# Side-chain swaps in a minibinder against a RelE/ParE family toxin

The target is a RelE/ParE family toxin from a type II toxin-antitoxin system of Actinomycetota. The site spans a strand, a neighbouring helical surface and the loops that connect them.

Target sequence: MQTFISVKYEVKFTGGALRDLDALPSAIAWAVLAFCDGPLAENSKRVGKALRNQLNGLHSARRGESRIIYRVDETVVTVDVVRIRHRAQAYQGKA

Starting minibinder, 86 residues: MSYSYSEKYENGEYKFDIRDSDGSSSSYSEETLRRLRRFLRQLLRQFRKRDPDSPADVAGLEDYLEFLEAILASAARARAARAAAQ

Predicted complex (target, then binder):
Amino acid sequence: MQTFISVKYEVKFTGGALRDLDALPSAIAWAVLAFCDGPLAENSKRVGKALRNQLNGLHSARRGESRIIYRVDETVVTVDVVRIRHRAQAYQGKA
Amino acid sequence: MSYSYSEKYENGEYKFDIRDSDGSSSSYSEETLRRLRRFLRQLLRQFRKRDPDSPADVAGLEDYLEFLEAILASAARARAARAAAQ
Repeated sequence: MQTFISVKYEVKFTGGALRDLDALPSAIAWAVLAFCDGPLAENSKRVGKALRNQLNGLHSARRGESRIIYRVDETVVTVDVVRIRHRAQAYQGKA
Repeated sequence: MSYSYSEKYENGEYKFDIRDSDGSSSSYSEETLRRLRRFLRQLLRQFRKRDPDSPADVAGLEDYLEFLEAILASAARARAARAAAQ
């Protein structure tokens, strides 16, 4: 029997991701930070999906109403968060 | 920043609810907050190593870290006061 030792990835943010984070409501920003430090760092390929075509090399994971767009580099064991998008803002257009 | 926190003591540890102005909230253990403190410090180091000619605006990260430091300091003081009373 072999027990897998989970390798925790180092999570980094681009400048764009930092600006996206600053634009989120604070409670949502805290949830995104906790997701990045926990599930994303621990299971980057399982918590999201690989994107295709012109977005090849990127992944997308959902956390509540937000999507986290990131790149995984297994060679240096890092996750580079590129963008944080709030899900489509149907609520913002209320009539 | 328009949010608040509350704390409660359960099973020998503090739990913290962070609420936004819209009433939404998330609950965090003290251990999780310590991990987040370490994570925020790591992110700040990443951006502080960037080119000084084009520095990233880290004020938001610094605000989150300052808030987290205050929560953890409050928990440490409460723990010390509780120990002194025994």

All structures and binding effects described here, however plausible, are computed and not measured. Each mutant is made from the incumbent, the best design at that point, and swaps always refer to binder positions.

## The binder helices

L61I alters a leucine in binder helix 2 that rests against target L18. The swap is predicted to weaken binding greatly. No reliable bound arrangement emerges, so the reason is an inference: isoleucine branches closer to the backbone and may suit this helical contact poorly.

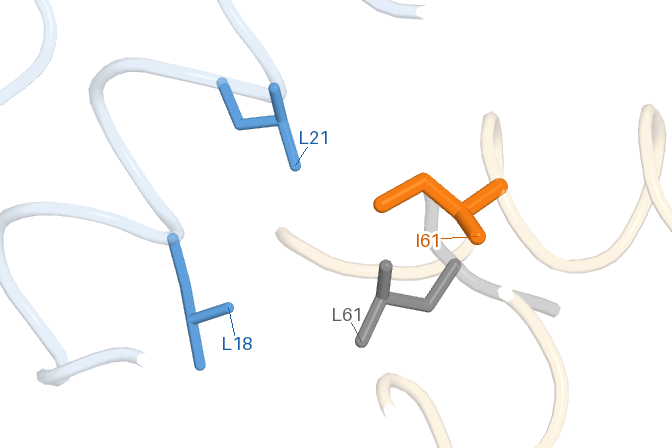
L61I beside target L18 and L21, with the old side chain gray, the new one orange and target residues blue. Dashes in these pictures mark polar contacts in a single prediction; a bond that most other predictions lack is treated as absent in the text.

L40F enlarges a helix 1 residue that lies against target W30 and L33. Versus the incumbent, this mutant is expected to be much the weaker binder. Its position on the target is uncertain, perhaps because a rigid ring cannot fit the space that leucine fills.

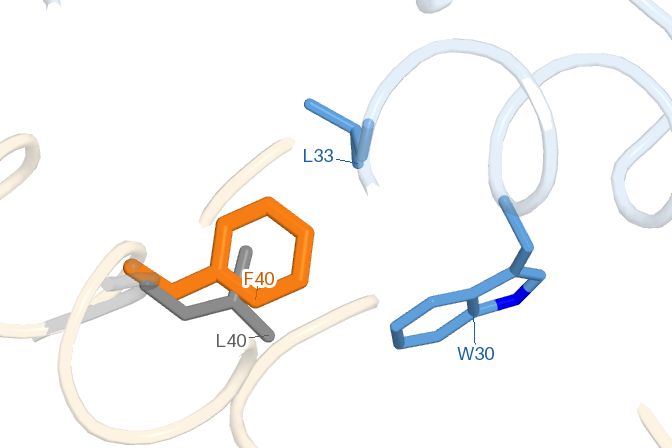
L40F with target W30 and L33.

One mutant combines Y3Q, L36Y, L40T and D57Q. Beforehand, binder Y3 contacts target S26, binder L36 meets target L33 and A34, binder L40 meets target W30 and L33, and binder D57 grazes target L18 and D22. The swaps leave the design a far weaker binder in the prediction. No dependable complex results. Reshaping two interfacial leucines while adding hydroxyls may spoil their hydrophobic patch, but no swap can be blamed individually.

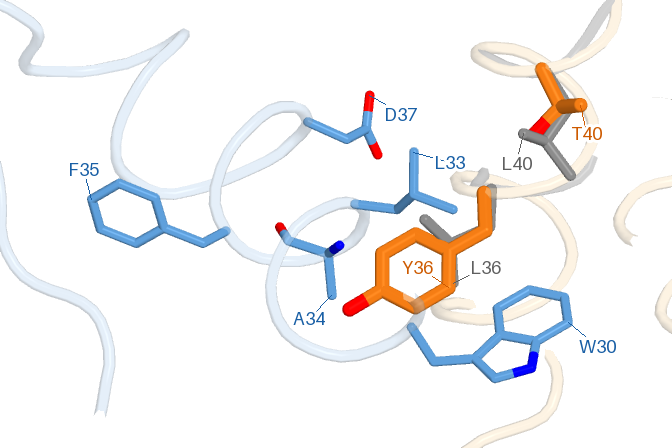
L36Y and L40T, with the mutant laid onto the earlier design's pose, near target W30, L33, A34, F35 and D37.

R50Y replaces a helix 1 arginine that has no persistent contact with the target. The swap sharply weakens modelled binding. The mutant cannot be placed with confidence, and the arginine's contacts do not explain the loss.

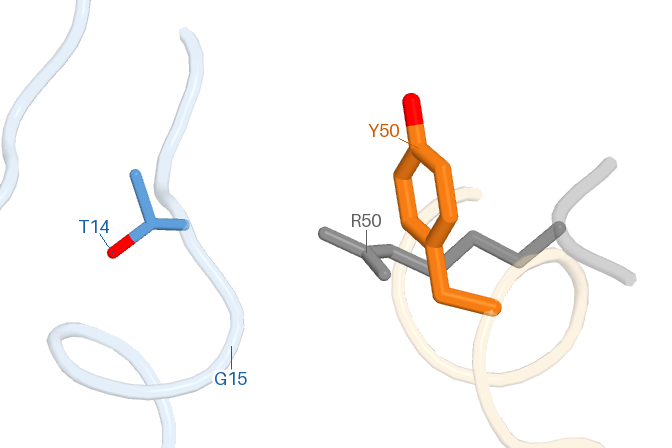
R50Y near target T14 and G15.

L40A trims the binder leucine that touches target W30 and L33. Against the incumbent, this mutant is predicted to be by far the weaker binder. It has no well-defined bound position. Since a larger and a smaller side chain both fare badly, the site seems to need leucine's size and shape.

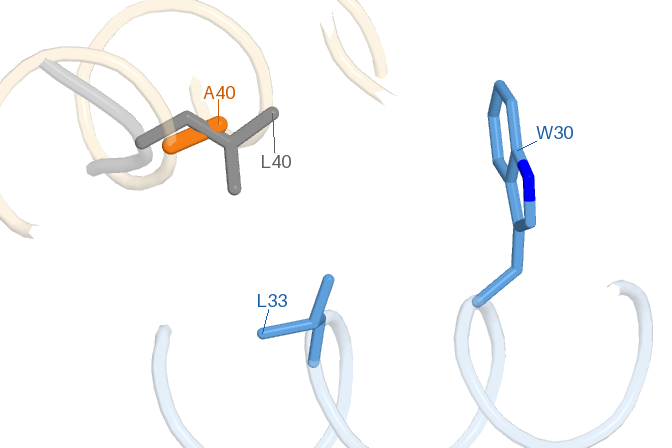
L40A with target W30 and L33.

Q46K changes a helix 1 glutamine that lies along target K12 and hydrogen-bonds to the backbone of target F13. The swap leaves a much weaker predicted binder, with no trustworthy placement. Lysine probably cannot reproduce the amide's hydrogen bonding, and it also brings a positive charge toward target K12.

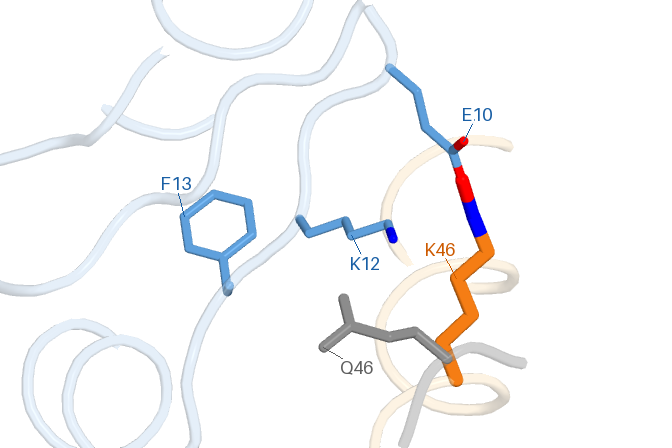
Q46K with target E10, K12 and F13.

Q46V replaces the same glutamine at target K12 and F13 with a small hydrophobic residue. It greatly weakens computed binding, and the complex is again unresolved. Valine is uncharged, so repulsion cannot account for both mutants, and the missing amide is the likelier common cause. The starting design remains the incumbent.

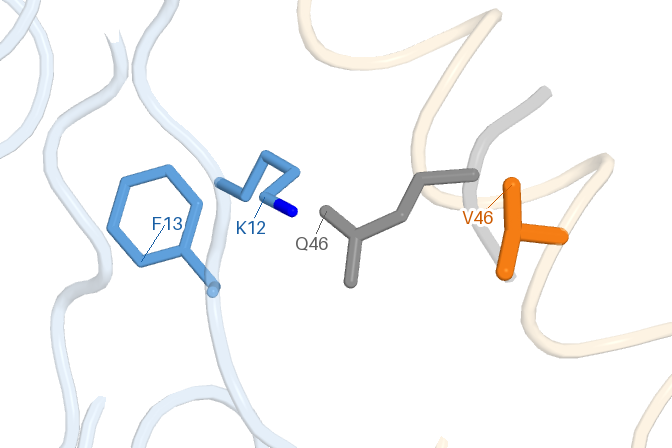
Q46V with target K12 and F13.

## The binder sheet at target W30

Y28F removes the hydroxyl from a strand 3 tyrosine that sits against target W30. Versus the incumbent, the mutant is predicted to be the stronger binder, and it is carried forward. Binder F28 keeps that contact and adds target A34. Elsewhere, binder S26 gains a hydrogen bond to the backbone of target A27, while binder Q42 loses its packing against target E10. A wholly nonpolar ring plausibly settles better on this tryptophan and alanine surface.

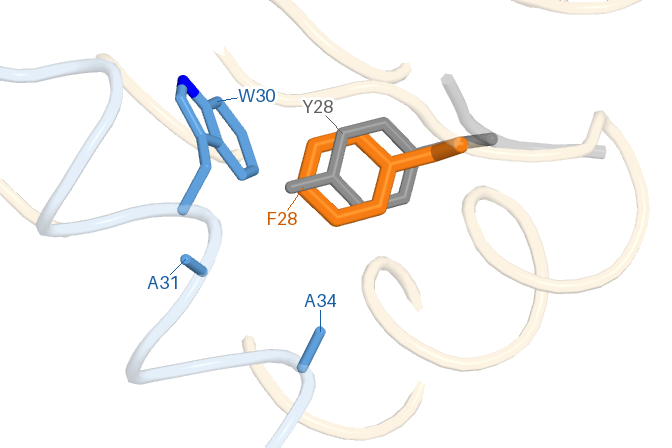
Y28F with target W30, A31 and A34.

## The patch around target L18

D57L replaces a helix 2 aspartate that only brushes target L18 and D22. The swap leaves the design a weaker binder by prediction. Binder L57 now contacts target L18 and R19, and binder L36 reaches target W30. Binder R35 loses its salt bridges to target D37 and E42, along with its proximity to the like-charged target K8. These mixed changes give no clear cause, but added hydrophobic contact is evidently not enough.

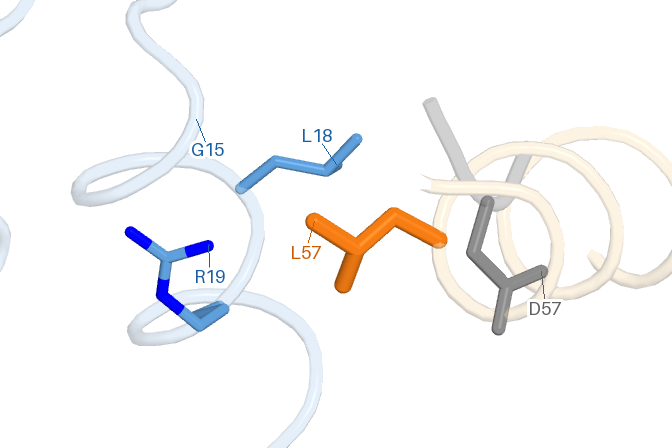
D57L with target G15, L18 and R19.

F47V shrinks a helix 1 residue that covers target F13, T14, G15 and L18. Predicted binding is essentially unchanged, and the incumbent keeps phenylalanine. The valine only skims target L18, but binder Q46 hydrogen-bonds to the backbone of target V11, binder R50 meets target T14, and binder D57 meets target L18. These neighbours may compensate for the missing ring.

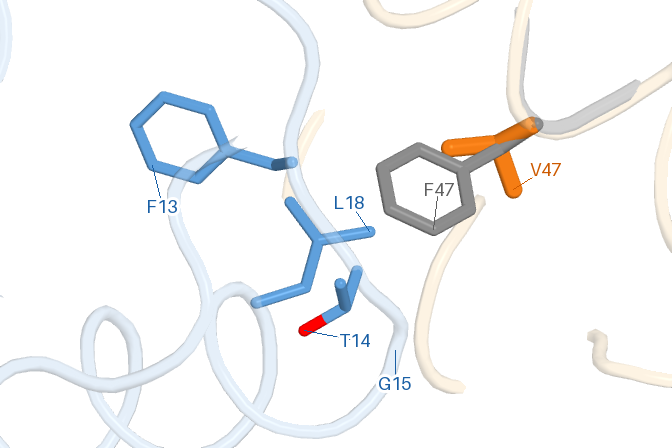
F47V with target F13, T14, G15 and L18.

## Across the binder's sheet, helices and loops

Y3M, S24N, A56S and I71L are made together. In the incumbent, binder Y3 on strand 1 touches target S26 and W30, and binder S24 on strand 3 touches target I28. In binder helix 2, A56 grazes target L18 and I71 has no regular partner. The mutant is expected to be much the stronger binder, and it becomes the incumbent.

Binder M3 and N24 keep their predecessors' partners, while S56 and L71 make no lasting target contact. Binder D20, F28 and L36 gain packing against target A27, A31 and W30, respectively, and binder R35 gives up its salt bridges and its approach to target K8. Flexible methionine may let the sheet seat more closely, although no swap is isolated.

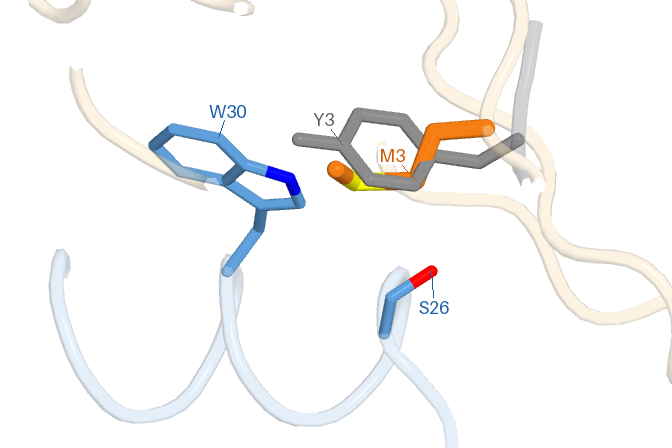
Y3M with target S26 and W30.

Another mutant joins N11G, I18V, S26A and F47V. Binder N11 lies in a loop without stable target contact, binder I18 on strand 2 touches target W30, binder S26 bonds to the backbone of target A27, and binder F47 covers target F13 to G15 and L18. The set leaves a far weaker modelled binder.

Binder G11 stays out of contact, and V18, A26 and V47 merely graze the target. Binder F28 also loses target A31. New polar contacts, including salt bridges from binder R35 and D57 to target D37 and R19, do not compensate. Because F47V alone is tolerated in the previous incumbent, the loosened sheet contacts are the likelier cause.

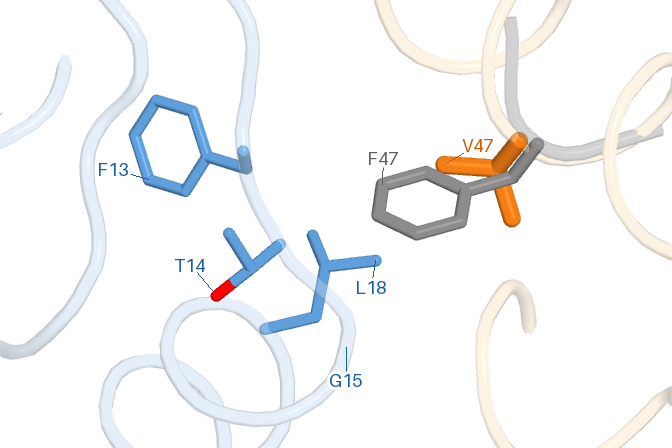
F47V, one swap of this mutant, with target F13, T14, G15 and L18.

L43A shortens a helix 1 leucine that rests on target F13. The swap is predicted to weaken binding severely. Alanine scarcely reaches target F13 and L18. Binder F39 picks up target F13 and binder F47 picks up target R19, while binder D20 loses its hold on target P25 and S26. The binder may shift to fill the gap, at the expense of its sheet contacts.

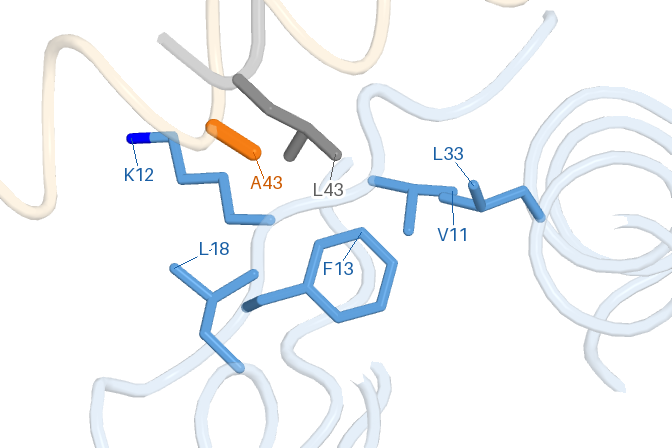
L43A with target V11, K12, F13, L18 and L33.

S2N, I18R, N24A and S26G change a loop and the sheet. Binder S2 brushes target S26, while binder I18, N24 and S26 engage target W30, I28 and the A27 backbone, respectively. Versus the incumbent, the mutant is computed to be much the weaker binder. Binder R18 touches target A27 instead of W30, and the other new residues hold no steady contact. Binder M3 and D20 also lose interactions with target S26. Putting a charge in the hydrophobic cover of target W30 may be costly, but that cannot be separated from the other losses.

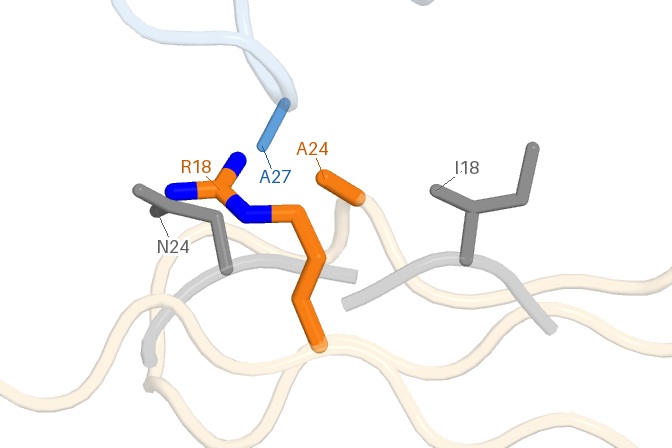
I18R and N24A near target A27, with the old binder laid onto the new pose.

S2L, F28Y, L43M and V58F come as a set. Binder F28 contacts target W30, A31 and A34, binder L43 contacts target F13, and binder S2 and V58 lightly touch target S26 and L18, respectively. The swaps leave a much weaker predicted binder.

Binder Y28 keeps target W30 and hydrogen-bonds to the backbone of target A31, but no longer packs against either alanine. Binder M43 retains target F13, F58 stays marginal and L2 is disengaged. Binder F39, Q46 and F47 lose target L33, K12 and T14, respectively. The result agrees with the earlier preference for phenylalanine at position 28, though the other swaps may contribute.

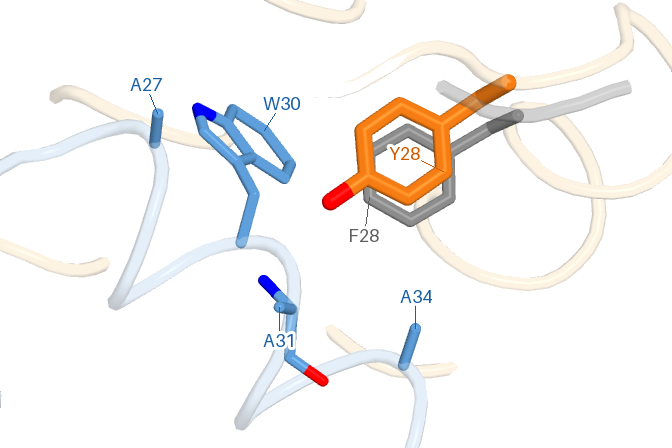
F28Y with target A27, W30, A31 and A34.

D22R reverses the charge of a binder loop residue that grazes target P25. The swap leaves predicted binding about the same and is not kept. Arginine makes the same glancing contact, which suggests that charge matters little here. Binder R35 regains its salt bridges to target D37 and E42 and again approaches target K8, while binder D20 and F28 lose target P25 and A31, respectively.

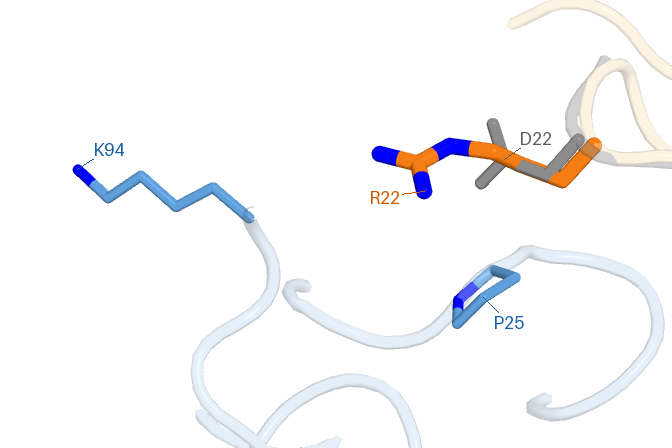
D22R with target P25 and K94.

## The whole interface

The best design overall carries Y3M, S24N, Y28F, A56S and I71L. It is predicted to bind far more strongly than the starting design, through a confidently modelled interface.

Final sequence: MSMSYSEKYENGEYKFDIRDSDGNSSSFSEETLRRLRRFLRQLLRQFRKRDPDSPSDVAGLEDYLEFLEALLASAARARAARAAAQ

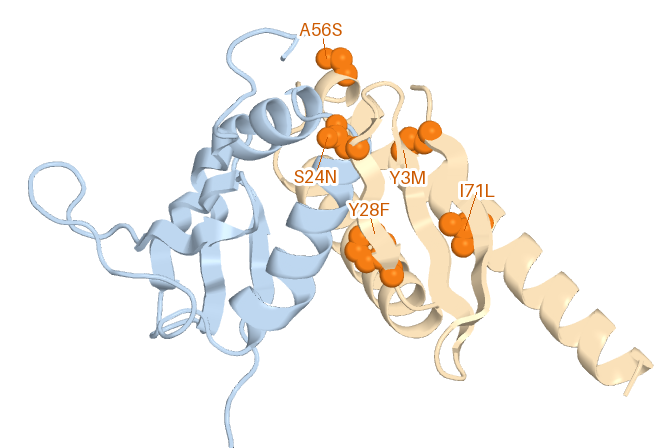
The final complex, with the target pale blue, the binder pale orange and side chains that differ from the start as orange spheres.

The predictions favor a hydrophobic enclosure for target W30, formed by binder M3, I18, F28, L36, L40, Y64, F67 and L68. Phenylalanine is preferred to tyrosine at binder position 28, and leucine to the replacements tried at 40, 43 and 61, the latter two facing target F13 and L18. Binder F39 spans the target's strand and helix, and position 46 favors glutamine beside target K12. Binder D20 and S26 supply short polar side chains that bond to the target backbone around A27.

The predictions disfavor resizing or rebranching those leucines, stripping the sheet's contacts, and placing tyrosine at binder position 50 or leucine at 57. Valine at binder position 47 and arginine at 22 are tolerated as single swaps. The salt bridges of binder R35 do not track predicted affinity, so close nonpolar fit and hydrogen bonds to the target backbone appear to deserve priority over added charge pairs.